Designing a minibinder against acyl carrier protein

The target is acyl carrier protein from Bacillota.

Target sequence: MMSRKEIMDKIQDIFRNNFDDDTLIITESTSAQDIEDWDSFEQMRLIVAMEHEFKIKLDIRAVAALKDVGDMSRLIEKKLSIAQ

Starting binder sequence: NNDDDEEAAILIVVVTKGLKKLRRMLENLKNYPVSPSTRKKLEKRIQFIERLFKEALKKPDDENFLSTLLEIILLIIAVVDFIKRLVKAIEAQ

Folding the sequences together gives this model.
Amino acid sequence: MMSRKEIMDKIQDIFRNNFDDDTLIITESTSAQDIEDWDSFEQMRLIVAMEHEFKIKLDIRAVAALKDVGDMSRLIEKKLSIAQ
Amino acid sequence: NNDDDEEAAILIVVVTKGLKKLRRMLENLKNYPVSPSTRKKLEKRIQFIERLFKEALKKPDDENFLSTLLEIILLIIAVVDFIKRLVKAIEAQ
Repeated sequence: MMSRKEIMDKIQDIFRNNFDDDTLIITESTSAQDIEDWDSFEQMRLIVAMEHEFKIKLDIRAVAALKDVGDMSRLIEKKLSIAQ
Repeated sequence: NNDDDEEAAILIVVVTKGLKKLRRMLENLKNYPVSPSTRKKLEKRIQFIERLFKEALKKPDDENFLSTLLEIILLIIAVVDFIKRLVKAIEAQ
């Protein structure tokens, strides 16, 4: 079972690559208000990268309702537990 | 049904913002030493995606409408990622 820390580390790498910023620090409270270019398209790019990384499928409406990275990590944890 | 309509609305916004980003990225490429043939290929690719979106919007009740929007989004992502890799390669020189 992948730990919460492992999930968050992979999410941070995905964000750094997506926004071309290797210095980004991502916490569970990080939201679109903290990252200038994070709109709904960039959110979809992030989600596609997460689906690829974690080998999961995320629901479109659940993705649209995400408010911060904490929501993302919880959704990923839920999908990983179902995939078992 | 209402869930499909809500999902379609979400994906339409995503496509719209993605195409806007592609056009902004293409405009910004004028600041880089990109060949005219590469710029033309990118312009044609973006126009093709825009045409796919326009055609999809003519049939919003089509059984494949959501999957078509998702495919369009993946095409947009691929071009965004290609342009980002191109810029990075130029900057590394």

All structures and outcomes here come from computational prediction, and none is a measurement of binding.

The first design makes the replacement V14T in binder helix 1 and ranks far worse than the start. Val14 packs against the target's Ser40, Phe41 and Met44. Threonine keeps Phe41 and hydrogen bonds to Ser40 but loses Met44, while the binder's Ile10 leaves target Ala64 and its Ile73 picks up Met44. The hydrogen bond apparently cannot make up for the lost nonpolar packing.

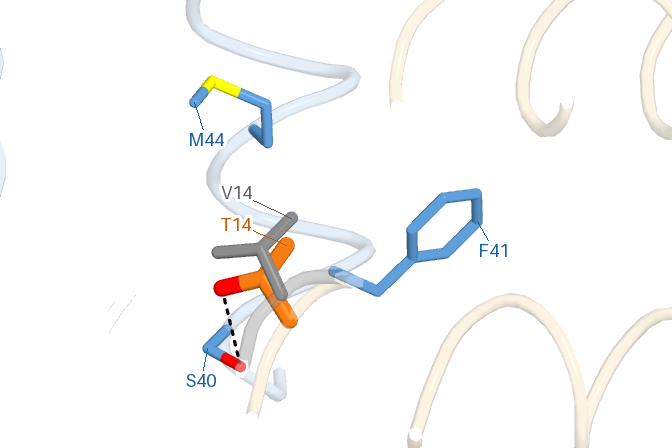
V14T beside target Ser40, Phe41 and Met44, with the old side chain gray, the new one orange and target residues blue. The close-ups each come from a single predicted structure, whose polar contacts are dashed; the text goes by what most predictions agree on, which may be fewer bonds.

Combining E6V with D81Y, again on the starting binder, gives a worse rank. Valine touches the target's Arg61 as Glu6 does. In helix 3, however, uncharged tyrosine gives up Asp81's salt bridge to target Arg45, and binder Lys88 loses its bridge to target Asp20. These lost charge pairs are a plausible cause.

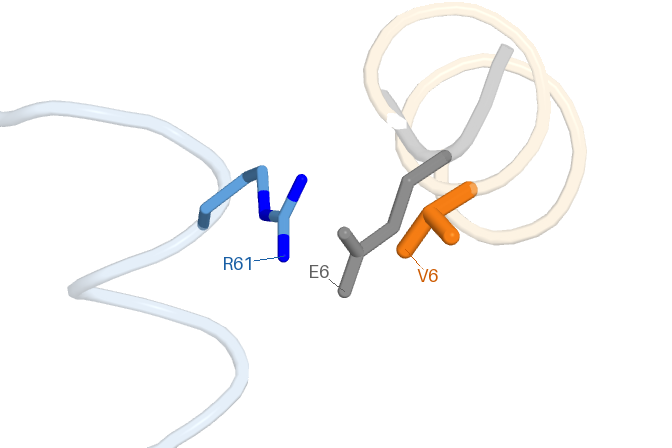
E6V beside target Arg61.

With I10M and G18Y, the design ranks worse. Ile10 rests on the target's Ile60, Arg61 and Ala64, and Gly18 only grazes its Phe41. The binder now docks differently, with neither new side chain in steady contact, and either replacement could be responsible.

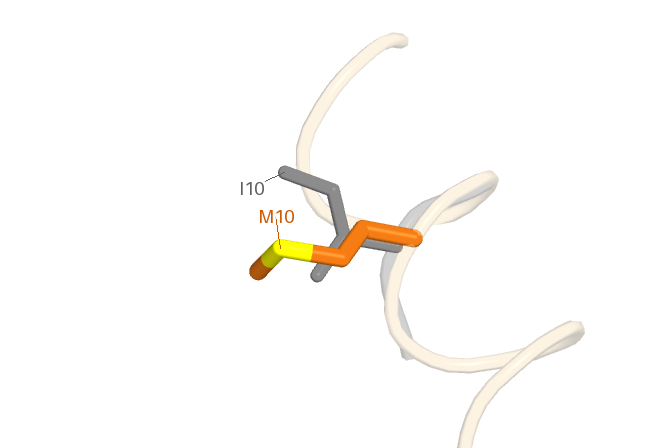
I10M, with the old binder laid onto the new pose and no target residue near enough to draw.

The pair D81P and K88R ranks worse. Proline loses the salt bridge to target Arg45 and, lacking a backbone NH, may disturb helix 3. Arg88 stays positive but hardly reaches target Asp20, Lys88's partner. Binder Lys84 gains a hydrogen bond to the backbone of target Asn18, which seems too little compensation.

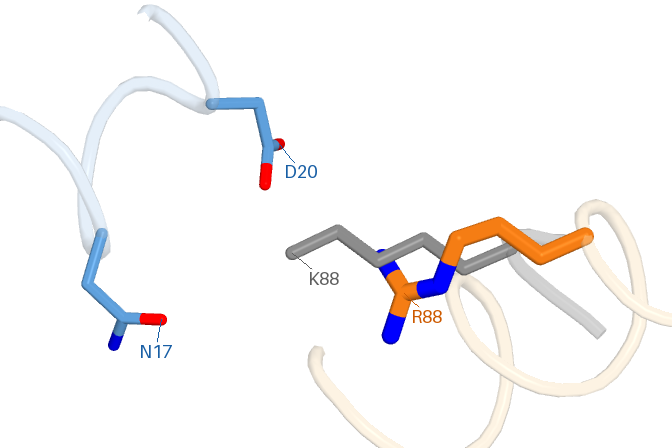
K88R near target Asn17 and Asp20.

K17D leaves the rank about the same. Lys17 in helix 1 lies against the target's Asp39. Aspartate puts a like charge there but also hydrogen bonds to target Ser40, so the effects may cancel. The starting binder remains the best design so far.

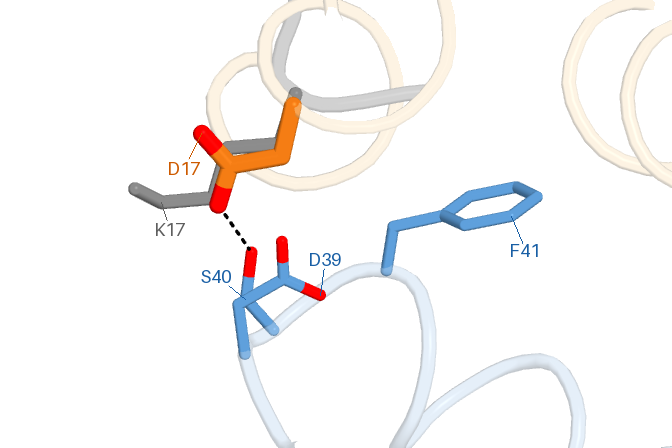
K17D beside target Asp39, Ser40 and Phe41.

L11I together with I77R ranks far worse, and no reliable binding pose emerges. Leu11 normally touches target Ile60, while Ile77 in helix 3 sits among target Phe41, Arg45 and Val48. A positive charge in that largely hydrophobic site, next to another arginine, is the likelier problem, though the replacements are not tested separately.

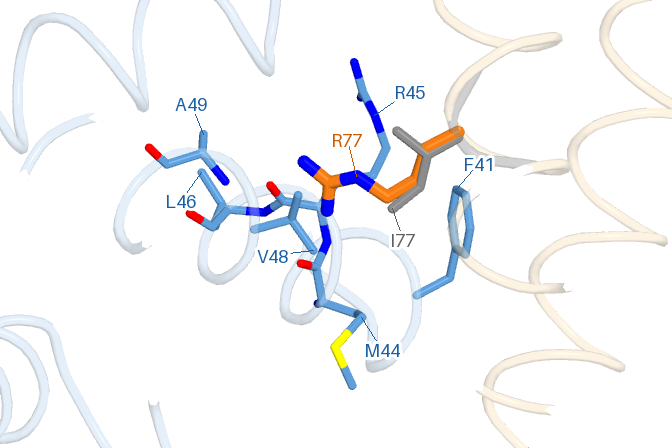
I77R laid onto the earlier pose, among target Phe41, Met44, Arg45, Leu46, Val48 and Ala49.

For G18V, the rank is essentially unchanged. Glycine's faint contact with target Phe41 disappears, valine finds no steady partner, and the binder adopts a different pose. The contacts do not explain why the rank holds, and the replacement is not kept.

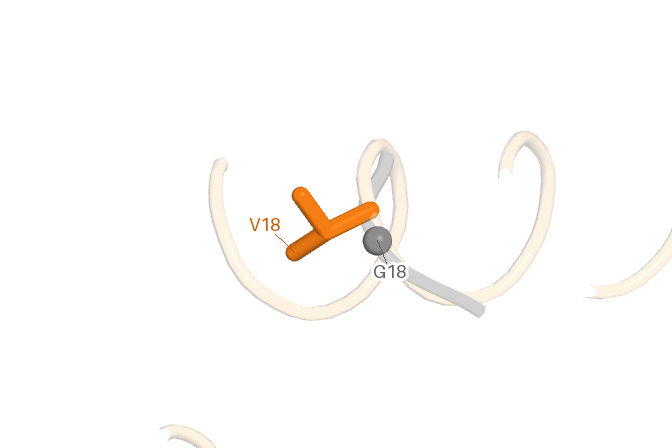
G18V, with the old binder laid onto the new pose and no target residue near enough to draw.

I10W ranks better. Where isoleucine touches the target's Ile60, Arg61 and Ala64, tryptophan keeps Ile60 and Ala64 and extends to Ser40, Met44 and Val63. Its broad ring appears to fill a mostly nonpolar surface that isoleucine only partly covers. Although neither it nor binder Glu6 now touches target Arg61, this becomes the best design so far, and Trp10 is carried forward.

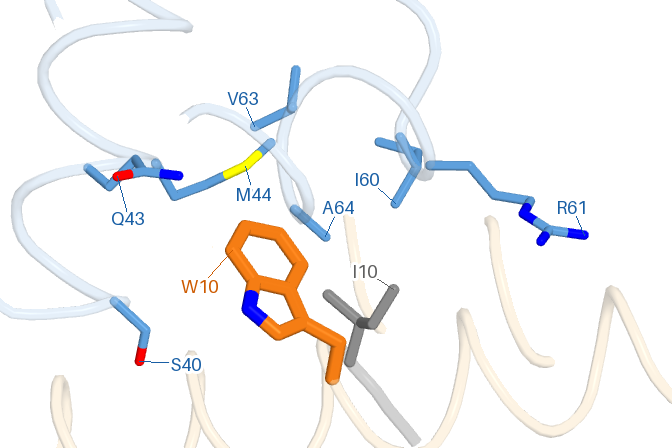
I10W among target Ser40, Gln43, Met44, Ile60, Arg61, Val63 and Ala64.

Adding E6K and D81W makes the design rank worse. Position 6 has no steady target contact before or after, while Trp81 loses the salt bridge to target Arg45 and gains nothing. Tyrosine, proline and tryptophan at 81 all accompany a worse rank, which suggests that the negative charge matters, although each comes with another replacement.

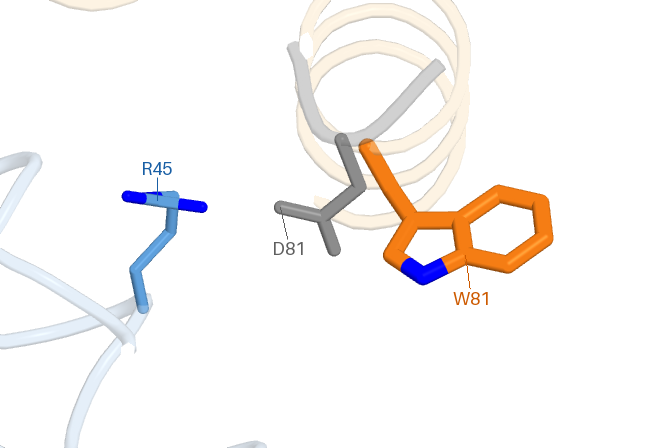
D81W beside target Arg45.

K17D, now in the presence of Trp10, again ranks about level. Aspartate touches target Asp39 as lysine does, despite the like charge, and also reaches target Phe41. Binder Trp10 gains a hydrogen bond to target Ser40. Position 17 seems to tolerate either charge, and lysine stays.

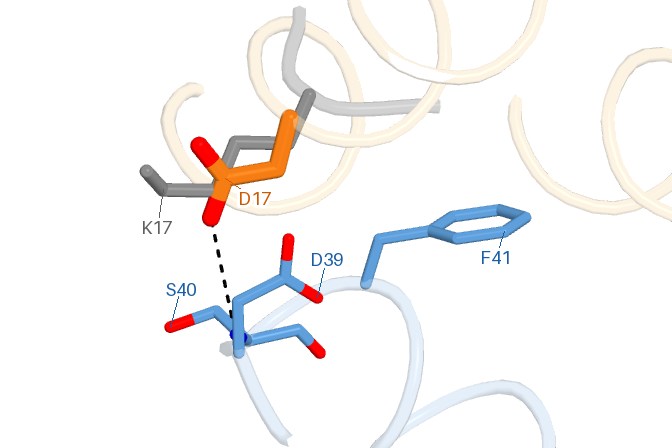
K17D in the Trp10 binder, beside target Asp39, Ser40 and Phe41.

The replacement I76Q ranks far worse. Ile76 in helix 3 packs against the target's Phe41, and with glutamine the model cannot place the binder with confidence. A polar amide probably makes a poor partner for the aromatic ring, and it may also unsettle the binder's own packing.

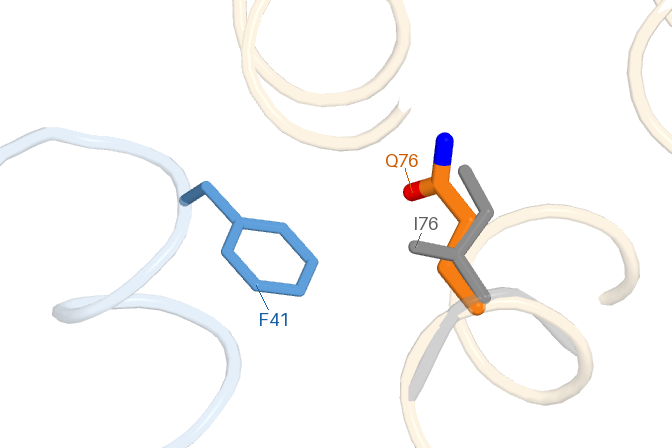
I76Q laid onto the earlier pose, beside target Phe41.

L66V makes little difference to the rank. Neither leucine nor valine at this helix 3 position steadily touches the target, which probably explains the tolerance. Binder Glu7 moves away from target Asp59 and Arg61. Leucine is retained.

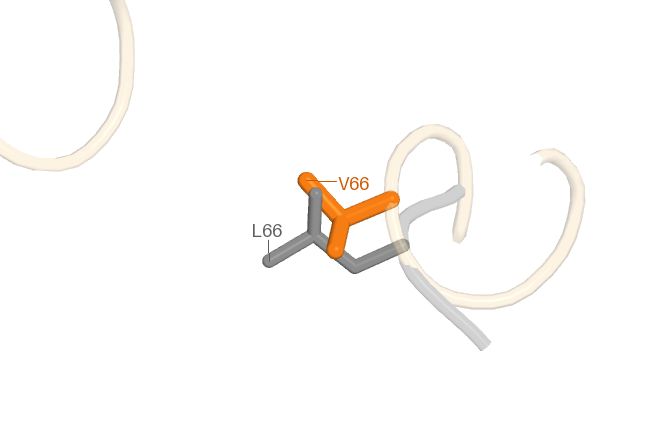
L66V, with no target residue near enough to draw.

With E7A and E91R, the design ranks better. Glu7 in helix 1 touches target Ile60 and Arg61 but lies near the like charge of target Asp59. Alanine removes that repulsion and only brushes Ile60 and Arg61. Binder Asp4 now forms a salt bridge with Arg61 and binder Ile73 meets target Met44, while binder Lys88 loses target Asp20. Position 91 has no steady contact either way, so charge relief at 7 is a plausible but unisolated cause. Both replacements join Trp10 in the best design so far.

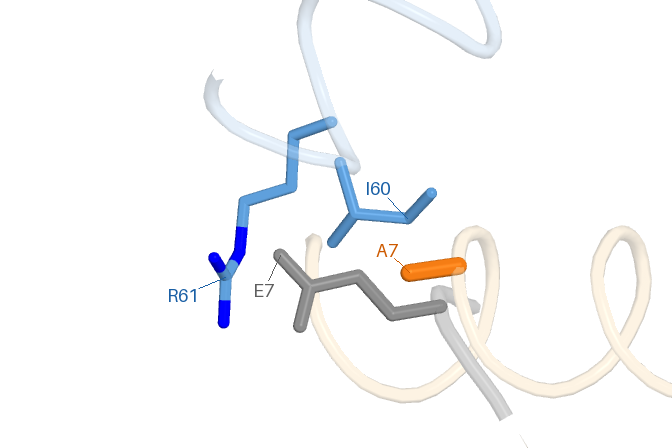
E7A beside target Ile60 and Arg61.

L11R combined with L70A ranks far worse. Both leucines, from helices 1 and 3, pack against the target's Ile60. Arginine still reaches it but brings a charge to a hydrophobic contact, and the short alanine loses touch. Either change could account for the drop.

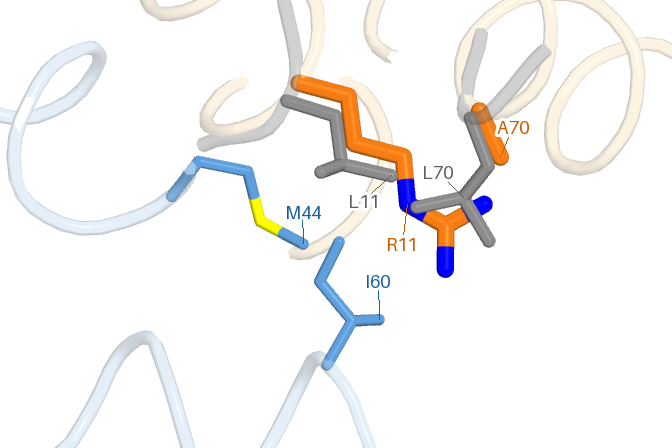
L11R and L70A near target Met44 and Ile60.

A far worse rank follows W10T with V80K. Trp10's broad contact vanishes, as does Val80's packing on target Phe41 and Arg45, and the binder shifts to another pose where neither new residue makes steady contact. Threonine is probably too small for its site, and lysine may be repelled by Arg45.

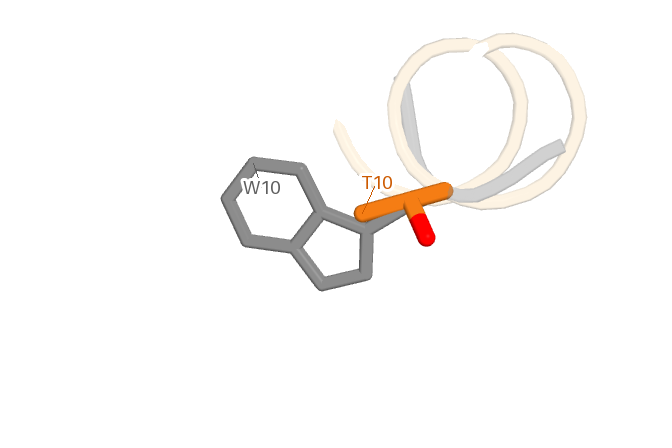
W10T, with the old binder laid onto the new pose and no target residue near enough to draw.

I77W ranks far worse. Tryptophan keeps isoleucine's contacts with target Phe41, Arg45 and Val48 and adds Met44, but its binder neighbors suffer: Ile73 loses Met44, Leu74 loses Val48 and Val80 loses Arg45. The ring seems to prop helix 3 away from the target. Together with the arginine result, this suggests a site suited to a compact hydrophobic residue.

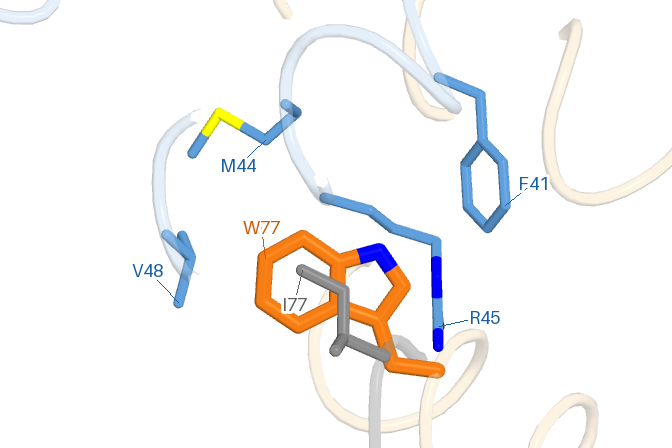
I77W among target Phe41, Met44, Arg45 and Val48.

A7E and W10I, which restore two starting residues, rank worse. Glu7 again touches target Ile60 and Arg61 and sits near Asp59, while Ile10 covers only Ile60 and Ala64. The binder also loses Asp4's salt bridge to target Arg61, Ile73's contact with Met44 and Lys84's hydrogen bond to the Asn18 backbone. This fits the earlier reading of both positions without separating their effects.

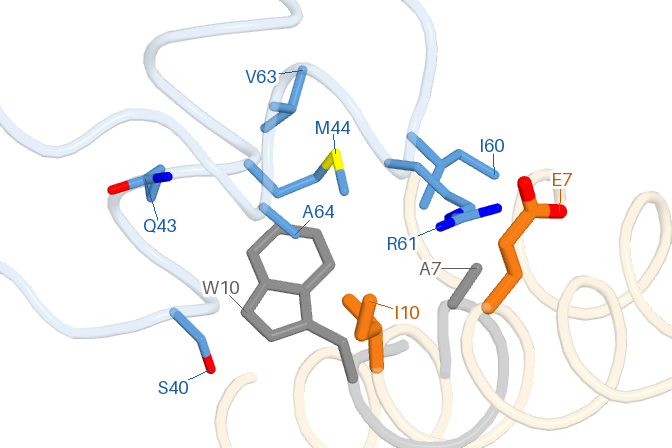
W10I and A7E among target Ser40, Gln43, Met44, Ile60, Arg61, Val63 and Ala64.

The best design overall carries E7A, I10W and E91R. It ranks better than the start, and its interface is predicted with confidence.

Final binder sequence: NNDDDEAAAWLIVVVTKGLKKLRRMLENLKNYPVSPSTRKKLEKRIQFIERLFKEALKKPDDENFLSTLLEIILLIIAVVDFIKRLVKAIRAQ

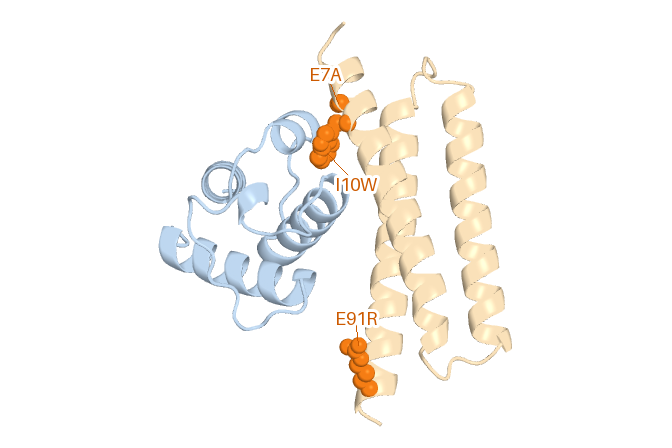
The final complex, with the target pale blue, the binder pale orange and side chains that differ from the start as orange spheres.

Against this target, the predictions favor a hydrophobic center built from binder helices 1 and 3. Position 10 does best with a large aromatic side chain spanning target Ser40, Met44, Ile60, Val63 and Ala64. Around target Phe41, Met44 and Val48, compact nonpolar residues are preferred: Val14, Ile76 and Ile77 each have support from a single replacement, and Ile73, Leu74 and Val80 complete the surface. Leu11 and Leu70 cover target Ile60, though the evidence for them comes from paired changes.

At the edges, the predictions favor complementary charges, especially binder Asp81 opposite target Arg45. Binder Asp4, Lys21 and Lys84 also pair with target Arg61, Glu42 and Asp20, respectively, and a small neutral residue appears to suit position 7 near target Asp59. The changes to avoid are polar or charged side chains in the hydrophobic center, a bulky ring at 77, a smaller residue at 10 and, probably, loss of the negative charge at 81.